Biochemist: This site asks a nanobody to satisfy two kinds of chemistry at once. Much of it is helical and greasy, with leucines and aromatic rings, but an arginine sits among them and polar loops of serine and glycine run along the edge. The target is a Peptidase M4 C-terminal domain-containing protein from Actinomycetes, possibly shown here as just one domain.
Target sequence: MHYSSGPLNHWFYLASEGSGAKTVNGVSSNSPTCNNKPVTGAGRDVAAKVWYATLTNELTSRSGYAEAREGAIRQAKAIYGKGSAQCTSVAAAFDGIAVPAGTQTCSN
Starting nanobody: EVQLVESGGGLVQAGGSLRLFCAASGFTSDDYIVAWLRQAPGKRREWVALIDIDGGTYYADSVKDRFTISRDNAKNTVSLQMNSLKPEDTAIYFCARQSQFFRLLWGQGTQVTVSS

Backbone model:
């Protein structure tokens, strides 16, 4: 079982492609979750857009995983709507890398 | 610890080109998600470009088709080729990436000034 070397890389793959064994661009990969729950990917465009919106609007050089999760969920709701599939994938990807939920959910 | 240094900024006339570099000091050989952002005086920070771990590239509408982000793993750098520069591209440009400890790294930035 191999992850990319950083948690952001793992989150990005989960949010974009989802969990489990896959072939992406002709390359086989397996992206498990730390919580043994599957993640449905929302596509690379969605993951990238949420990430750069979070970088732009939410994060500082002192931000950690908790702040990244809170910001990413807030941005996913702003872009795609409360309860959207895209927000659900973003949140589930953070669950999958063991970043605990804070106050932001896809419903609030 | 990895440190992040931007370079390549300067003064250029409108229509000209510059190439920015984002280098990580210290040991790292991994592909990382890297973003370029910029901040003009009195303006909010805005994103410019992003390269993902598989080499996919993404651009803000304002720079699409003029700027190209690329990665050189041999030199452990990411670059931003900026063509057809406009005065509105004047800003401090920062790169951002993940550190090995799940902290985001920002450099101090490099100034780009585009004169009319």
């Amino acid at each position: 079982m191999h992850y990319s070397s950083g948690p952001l890389n793992h989150w990005f793959y989960l949010a974009s492609e989802g969990s489990g064994a896959k072939t992406v661009n002709g390359v086989s990969s397996n992206s498990p979750t730390c919580n043994n729950k599957p993640v449905t990917g929302a596509g690379r465009d969605v993951a990238a857009k949420v990430w750069y919106a979070t970088l732009t609007n939410e994060l500082t050089s002192r931000s950690g995983y908790a702040e990244a999760r809170e910001g990413a969920i807030r941005q996913a709701k702003a872009i795609y709507g409360k309860g959207s599939a895209q927000c659900t994938s973003v949140a589930a990807a953070f669950d999958g890398i063991a970043v605990p939920a804070g106050t932001q959910t896809c419903s609030n | 610890e990895v440190q992040l240094v931007e370079s390549g900024g300067g003064l250029v006339q409108a229509g000209g080109s510059l190439r920015l570099f984002c280098a990580a000091s210290g040991f790292t050989s991994d592909d990382y998600i890297v973003a370029w952002l910029r901040q003009a005086p009195g303006k909010r920070r805005e994103w410019v470009a992003l390269i993902d771990i598989d080499g996919g590239t993404y651009y803000a509408d304002s720079v699409k088709d003029r700027f190209t982000i690329s990665r050189d793993n041999a030199k452990n750098t990411v670059s931003l080729q900026m063509n057809s520069l406009k005065p509105e591209d004047t800003a401090i440009y920062f790169c951002a990436r993940q550190s090995q400890f799940f902290r985001l790294l920002w450099g101090q930035g490099t100034q780009v000034t585009v004169s009319s």
What holds the two together at the outset?

Structural biologist: Both the complexes and the verdicts on binding here are computed, not measured. Numbering simply runs along each chain, without an antibody scheme. In the starting model, the nanobody's D52 and D54 form salt bridges with target R44. Its L50 and W47 lie against target Y52, Y58 covers A48, and I33 and D52 reach F12. From CDR3, L104 sits on target W51 and L59, F102 on G64 and Y65, and Q98 on G6 and L8. Framework residues L37, R45 and W106 hold the stretch from L55 to S61.

Biochemist: Take D52E in CDR2 together with L104W in CDR3. What happens?

Structural biologist: Predicted affinity falls sharply with D52E and L104W, so the start remains the running best. D52 pairs with target R44 and touches F12, while L104 covers W51 and L59. The new complex has no reliable modelled pose, so its contacts can't be read. Glutamate keeps the negative charge, so the added size of both side chains is a possible culprit.

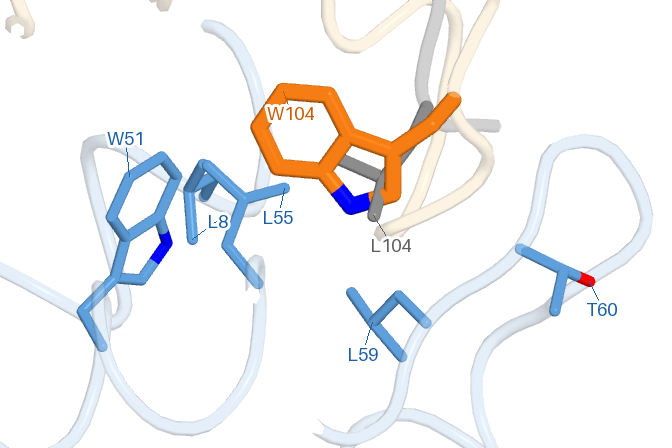
Close-up of L104W near target residues L8, W51, L55, L59 and T60, with the old side chain in gray, the new one in orange and the target in blue. Only one of the repeated predictions is pictured each time, with dashes for its possible hydrogen bonds; the text goes by what most predictions agree on, which may be fewer bonds.

Biochemist: Next, two CDR2 mutations: L50F and Y58N.

Structural biologist: L50F and Y58N are together predicted to diminish binding greatly, and neither is kept. L50 rests on target Y52, and Y58 on A48. Again the model settles on no dependable pose. Asparagine is smaller and more polar than tyrosine, which probably suits A48 poorly, but the design can't separate that from the effect of L50F.

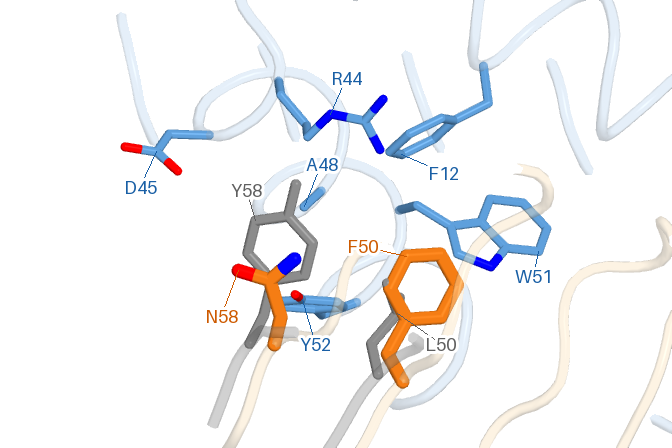
Close-up of L50F and Y58N beside target residues F12, R44, A48, W51 and Y52.

Biochemist: What if Y58N is paired with Y32W in CDR1 instead?

Structural biologist: With Y32W and Y58N, computed binding goes down by a large margin, and the running best stands. Y32 only grazes target S5 and N9, whereas Y58 has a firmer place on A48. No trustworthy pose emerges here either. Y58N has now appeared in two heavy losses with different partners, which makes it a suspect without proving its guilt.

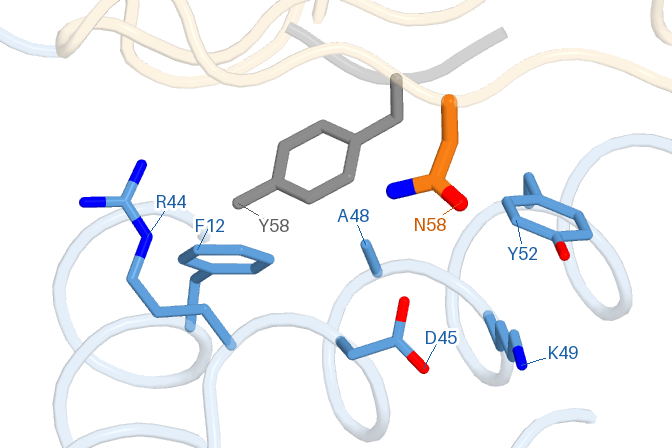
Close-up of Y58N beside target residues R44, D45, A48, K49 and Y52.

Biochemist: Now G56Y in CDR2 and Q98N in CDR3.

Structural biologist: The modelled interface improves with G56Y and Q98N, and both mutations are carried forward in a new running best. G56 has no steady contact, but Y56 lies against target R44, and an aromatic ring is a plausible partner for that cation. Q98 touches G6 and L8, and its side chain hydrogen-bonds to the L8 backbone. N98 keeps L8 but trades the rest for a hydrogen bond to N9. Elsewhere, F102 gains V99 and L104 gives up L59. How much each mutation contributes is unknown.

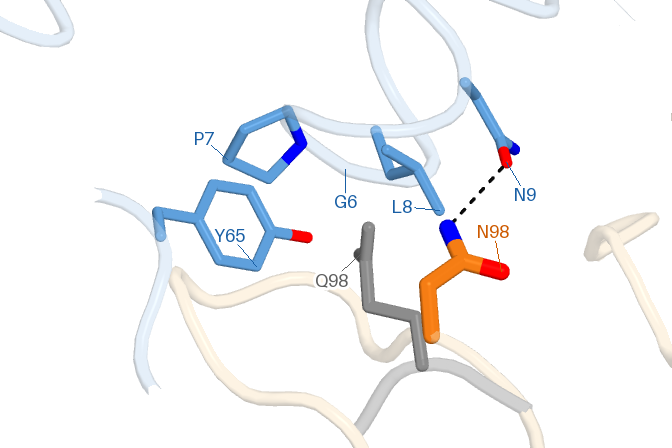
Close-up of Q98N beside target residues G6, P7, L8, N9 and Y65.

Biochemist: On that background, try S99N and L104M, both in CDR3.

Structural biologist: Predicted binding is reduced by S99N and L104M, so the running best is unchanged. S99 brushes target S5, G6 and P7; N99 brushes only P7. L104 now sits on W51 and Y65, and M104 keeps W51, loses Y65 and picks up L55 and L59. F102 gains L8, F94 and A68 but leaves V99. The contact list grows while the prediction worsens, so contacts alone don't explain this one.

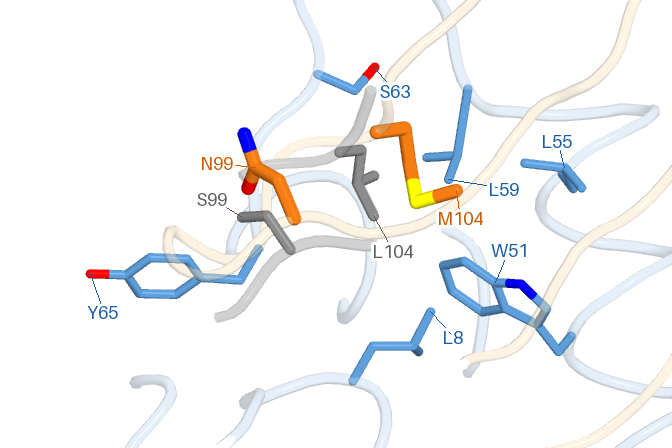
Close-up of L104M and S99N beside target residues L8, W51, L55, L59 and Y65.

Biochemist: How about Y56R in CDR2 with F102L in CDR3?

Structural biologist: Y56R and F102L bring a steep drop in predicted affinity, and both are dropped. In the running best, Y56 covers target R44, and F102 rests on P7, Y65 and V99. The variant yields no pose worth interpreting. R56 would place a positive charge near R44, so repulsion is a reasonable suspicion, though F102L may share the blame.

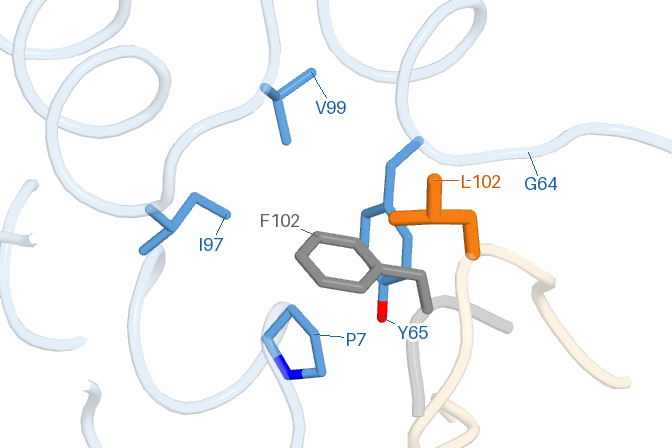
Close-up of F102L beside target residues P7, G64, Y65, I97 and V99.

Biochemist: Then Y32M in CDR1 and D52N in CDR2.

Structural biologist: The modelled interface deteriorates badly with Y32M and D52N, leaving the running best in place. N52 still touches target F12, but the salt bridge to R44 is gone, as expected when the side chain loses its charge. M32 retains a light touch on N9 and loses the one on S5. Nearby, L37 leaves T56, I53 leaves F12 and D54 no longer sits against R44.

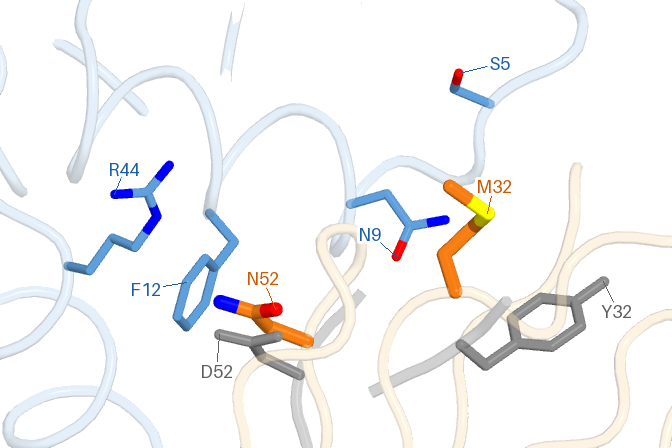
Close-up of D52N and Y32M beside target residues S5, N9, F12 and R44.

Biochemist: What do D52Y and Y56W do, both in CDR2?

Structural biologist: D52Y and Y56W are predicted to diminish binding severely, so neither is adopted. Y52 hydrogen-bonds to target S16 and lies on R44, and W56 also stays on R44, but the D52 salt bridge disappears. The whole pose shifts: Y32 gains N9 and F12, and Y58 gains K49, while D31 loses its backbone hydrogen bond to N9, I33 leaves L8 and L37 leaves T56. Two aromatic rings on R44 apparently don't make up for the missing negative charge.

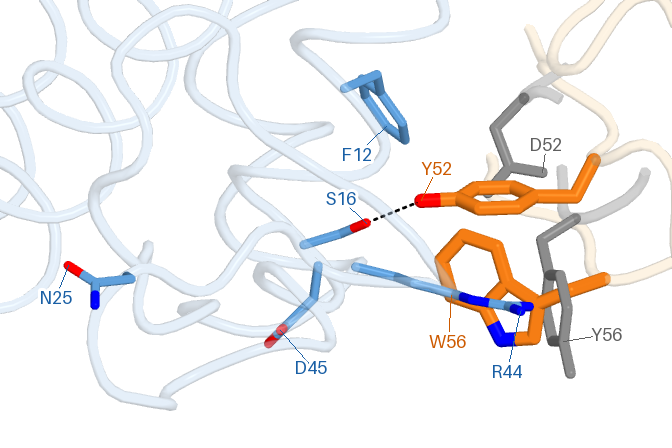
Close-up of D52Y and Y56W beside target residues F12, S16, N25, R44 and D45.

Biochemist: Consider I53N in CDR2 with F102R in CDR3.

Structural biologist: Computed binding falls a long way with I53N and F102R, and the running best holds. I53 sits on target N9 and F12, and F102 on P7, Y65 and V99. There is no firm pose to compare. Both mutations replace a nonpolar side chain with a polar or charged one, which likely fits these largely greasy patches poorly.

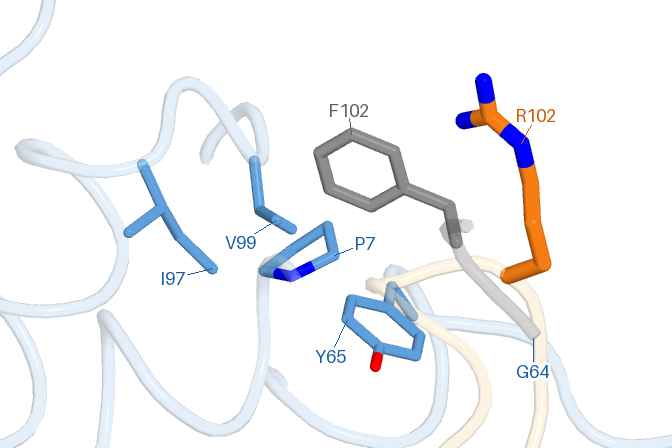
Close-up of F102R, laid onto the earlier design's pose, beside target residues P7, G64, Y65, I97 and V99.

Biochemist: L104W again, now on the newer background and with Q100S, also in CDR3?

Structural biologist: Predicted binding is reduced by Q100S and L104W, and the running best stays. This time the pose is readable. W104 covers target L8, W51, L55 and L59 but loses Y65. S100 drops the faint touches Q100 makes on S5, G6 and P7. F102 also leaves V99, and W106 loses its side-chain hydrogen bond to the T60 backbone. The larger ring may gain its own contacts at its neighbours' expense.

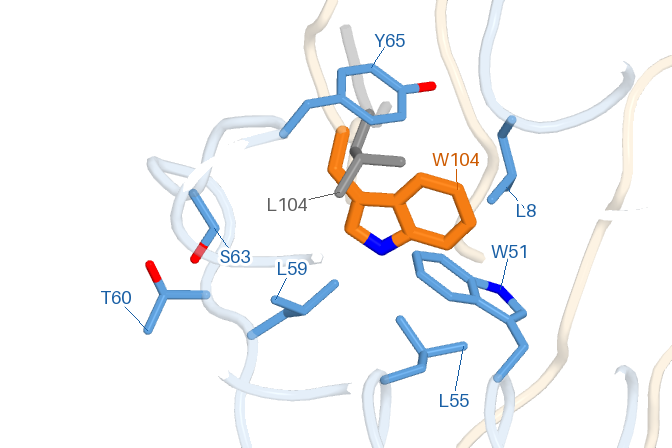
Close-up of L104W beside target residues L8, W51, L55, L59 and Y65.

Biochemist: And N98D with S99G, side by side in CDR3?

Structural biologist: Predicted affinity falls with N98D and S99G, so N98 and S99 remain. D98 keeps target L8, adds G6, and hydrogen-bonds to Y65 and the L8 backbone, but gives up the bond to N9. G99 grazes only P7. On paper D98 is better connected, so the contacts don't settle the matter; the cost of burying a new charge is one possibility.

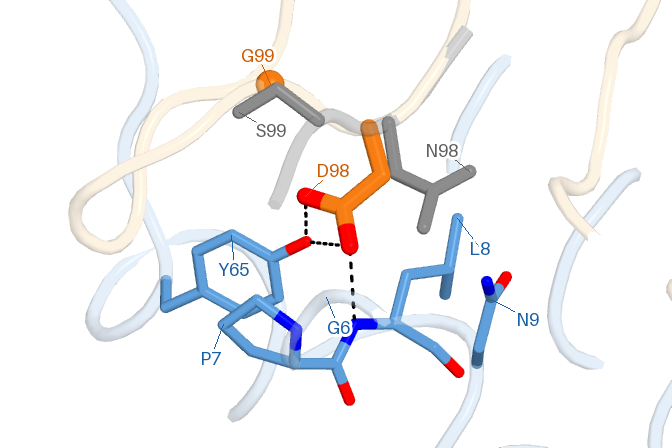
Close-up of N98D and S99G beside target residues G6, P7, L8, N9 and Y65.

Biochemist: Try L50K in CDR2 and N98F in CDR3.

Structural biologist: With L50K and N98F the modelled interface deteriorates greatly, and both are discarded. L50 lies on target Y52, while N98 touches L8 and hydrogen-bonds to N9. The prediction offers no credible pose for the variant. Lysine brings charge to a nonpolar contact, and phenylalanine's side chain can't hydrogen-bond to N9, so either change could hurt.

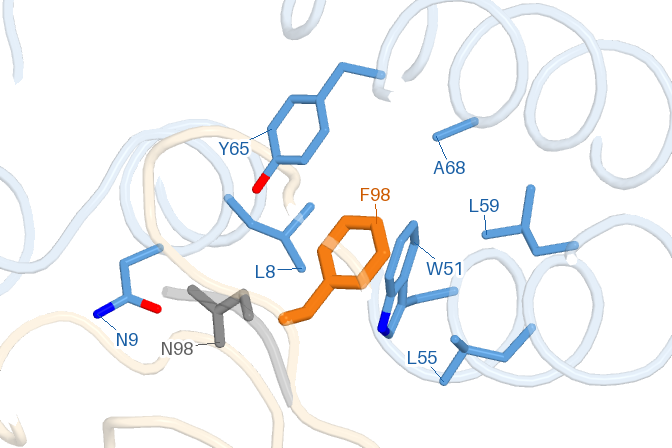
Close-up of N98F, laid onto the earlier design's pose, beside target residues L8, N9, W51, L55 and Y65.

Biochemist: Y32W returns, this time with F101L in CDR3.

Structural biologist: Y32W and F101L send computed binding down, though less drastically than Y32W with Y58N, and the running best is kept. The backbones of W32 and D30 now hydrogen-bond to target N9, while those from D31 and N98 vanish. L101 loses F101's light touch on P7 and Y65. L104 gains L55 and L59, but F102 leaves V99. The reshuffling around N9 offers no clear reason for the loss.

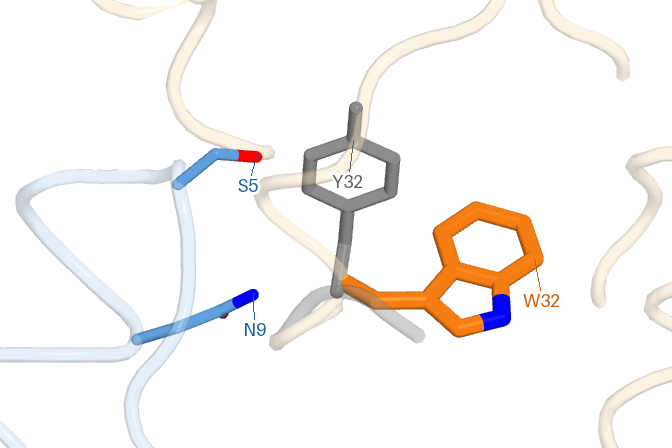
Close-up of Y32W beside target residues S5 and N9.

Biochemist: What about D30Q in CDR1 with Q100W in CDR3?

Structural biologist: Predicted binding is reduced with D30Q and Q100W, and the running best carries on. D30 sits on target S5; Q30 finds no steady partner. W100 settles on S4 and S5, where Q100 merely skims the loop. L104 swaps Y65 for L59, and F102 loses V99. A large aromatic ring may gain little from small, polar serines.

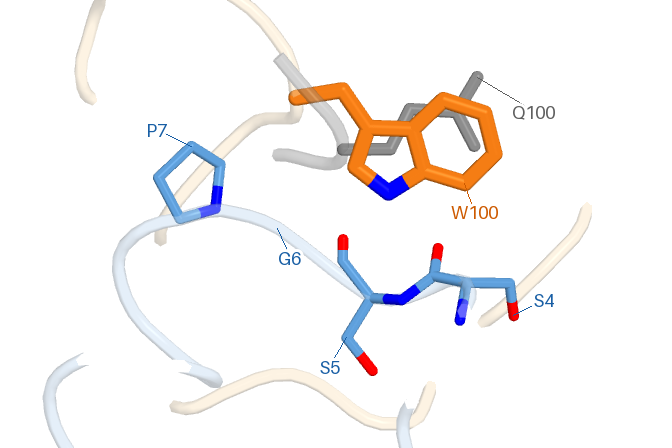
Close-up of Q100W beside target residues S4, S5, G6 and P7.

Biochemist: N98D once more, now with L50P in CDR2?

Structural biologist: L50P and N98D cause a large fall in predicted affinity, so the running best is unaltered. P50 still rests on target Y52, and D98 makes the same contacts as it does beside S99G. What goes missing lies elsewhere: R45's side-chain hydrogen bond to the T56 backbone, I53 on F12 and F102 on V99. Proline's restricted backbone might disturb the loop, but that is only an inference.

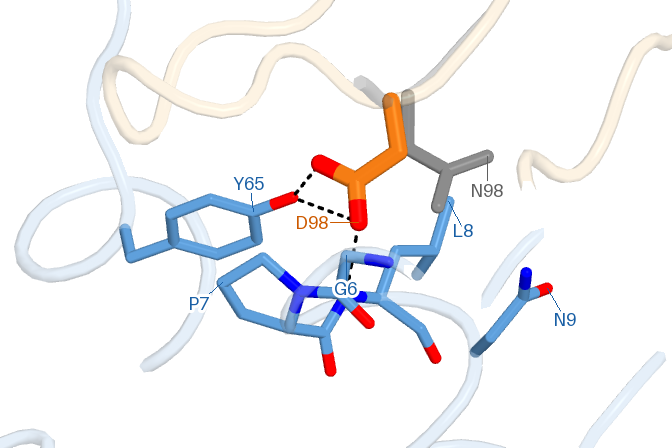
Close-up of N98D beside target residues G6, P7, L8, N9 and Y65.

Biochemist: Finally, I53P in CDR2 with R103A in CDR3.

Structural biologist: I53P and R103A are predicted to boost binding, and both enter the running best. P53 keeps I53's contacts with target N9 and F12, and A103 grazes Y65 just as R103 does. The contacts therefore don't explain the gain. Proline may stiffen the loop while staying nonpolar, but R103A could matter as much.

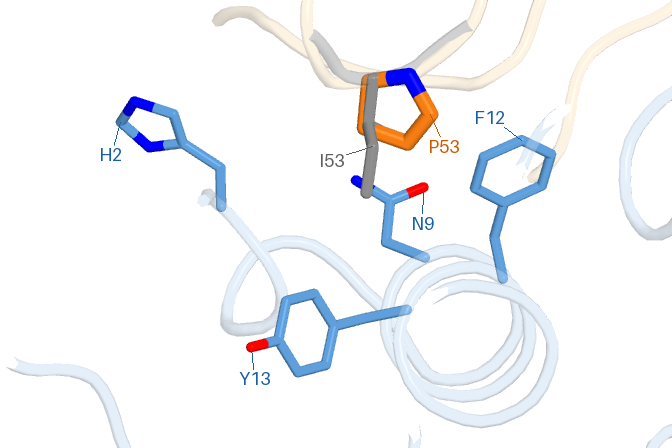
Close-up of I53P beside target residues H2, N9, F12 and Y13.

Biochemist: So which design comes out on top, and what does it carry?

Structural biologist: This last one, with G56Y, Q98N, I53P and R103A. Its predicted binding is far better than the start's, and its modelled interface is confident.
Final nanobody: EVQLVESGGGLVQAGGSLRLFCAASGFTSDDYIVAWLRQAPGKRREWVALIDPDGYTYYADSVKDRFTISRDNAKNTVSLQMNSLKPEDTAIYFCARNSQFFALLWGQGTQVTVSS

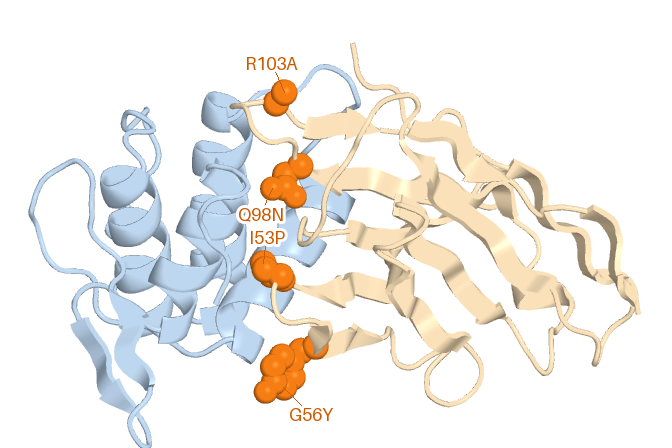
The whole final complex, with the target in pale blue, the binder in pale orange and the side chains that differ from the start as orange spheres.

Biochemist: What, then, does this target want from a binder?

Structural biologist: The predictions favor a negative charge facing target R44, with aromatic surface beside it. Aspartate at 52 is the safest choice: E, N and Y all appear in heavy losses. Tyrosine at 56 belongs to an improved design, while R and W there accompany large drops.

Around that charge, the surface wants nonpolar side chains of the right size. L50 against Y52 is best left alone, since F, K and P all coincide with large losses. Y58 over A48 also looks worth keeping. Position 53 needs a nonpolar residue against N9 and F12; proline is favored and asparagine is not. In CDR3, F102 suits P7, Y65 and V99, with L and R both in failing designs. L104 suits W51 and Y65, and neither W nor M helps, even with more contacts.

At 98, a small, neutral, polar asparagine that reaches L8 and N9 is favored over D or F. Along the serine and glycine loop, changes at 30, 32, 99 and 100 all sit in weaker designs, so extra bulk there is a poor bet.

Every design changes two residues at once, so these are leanings about positions, not proof for any single mutation. Avoid losing the charge at 52, adding positive charge near R44, or judging a mutation by its contact count alone.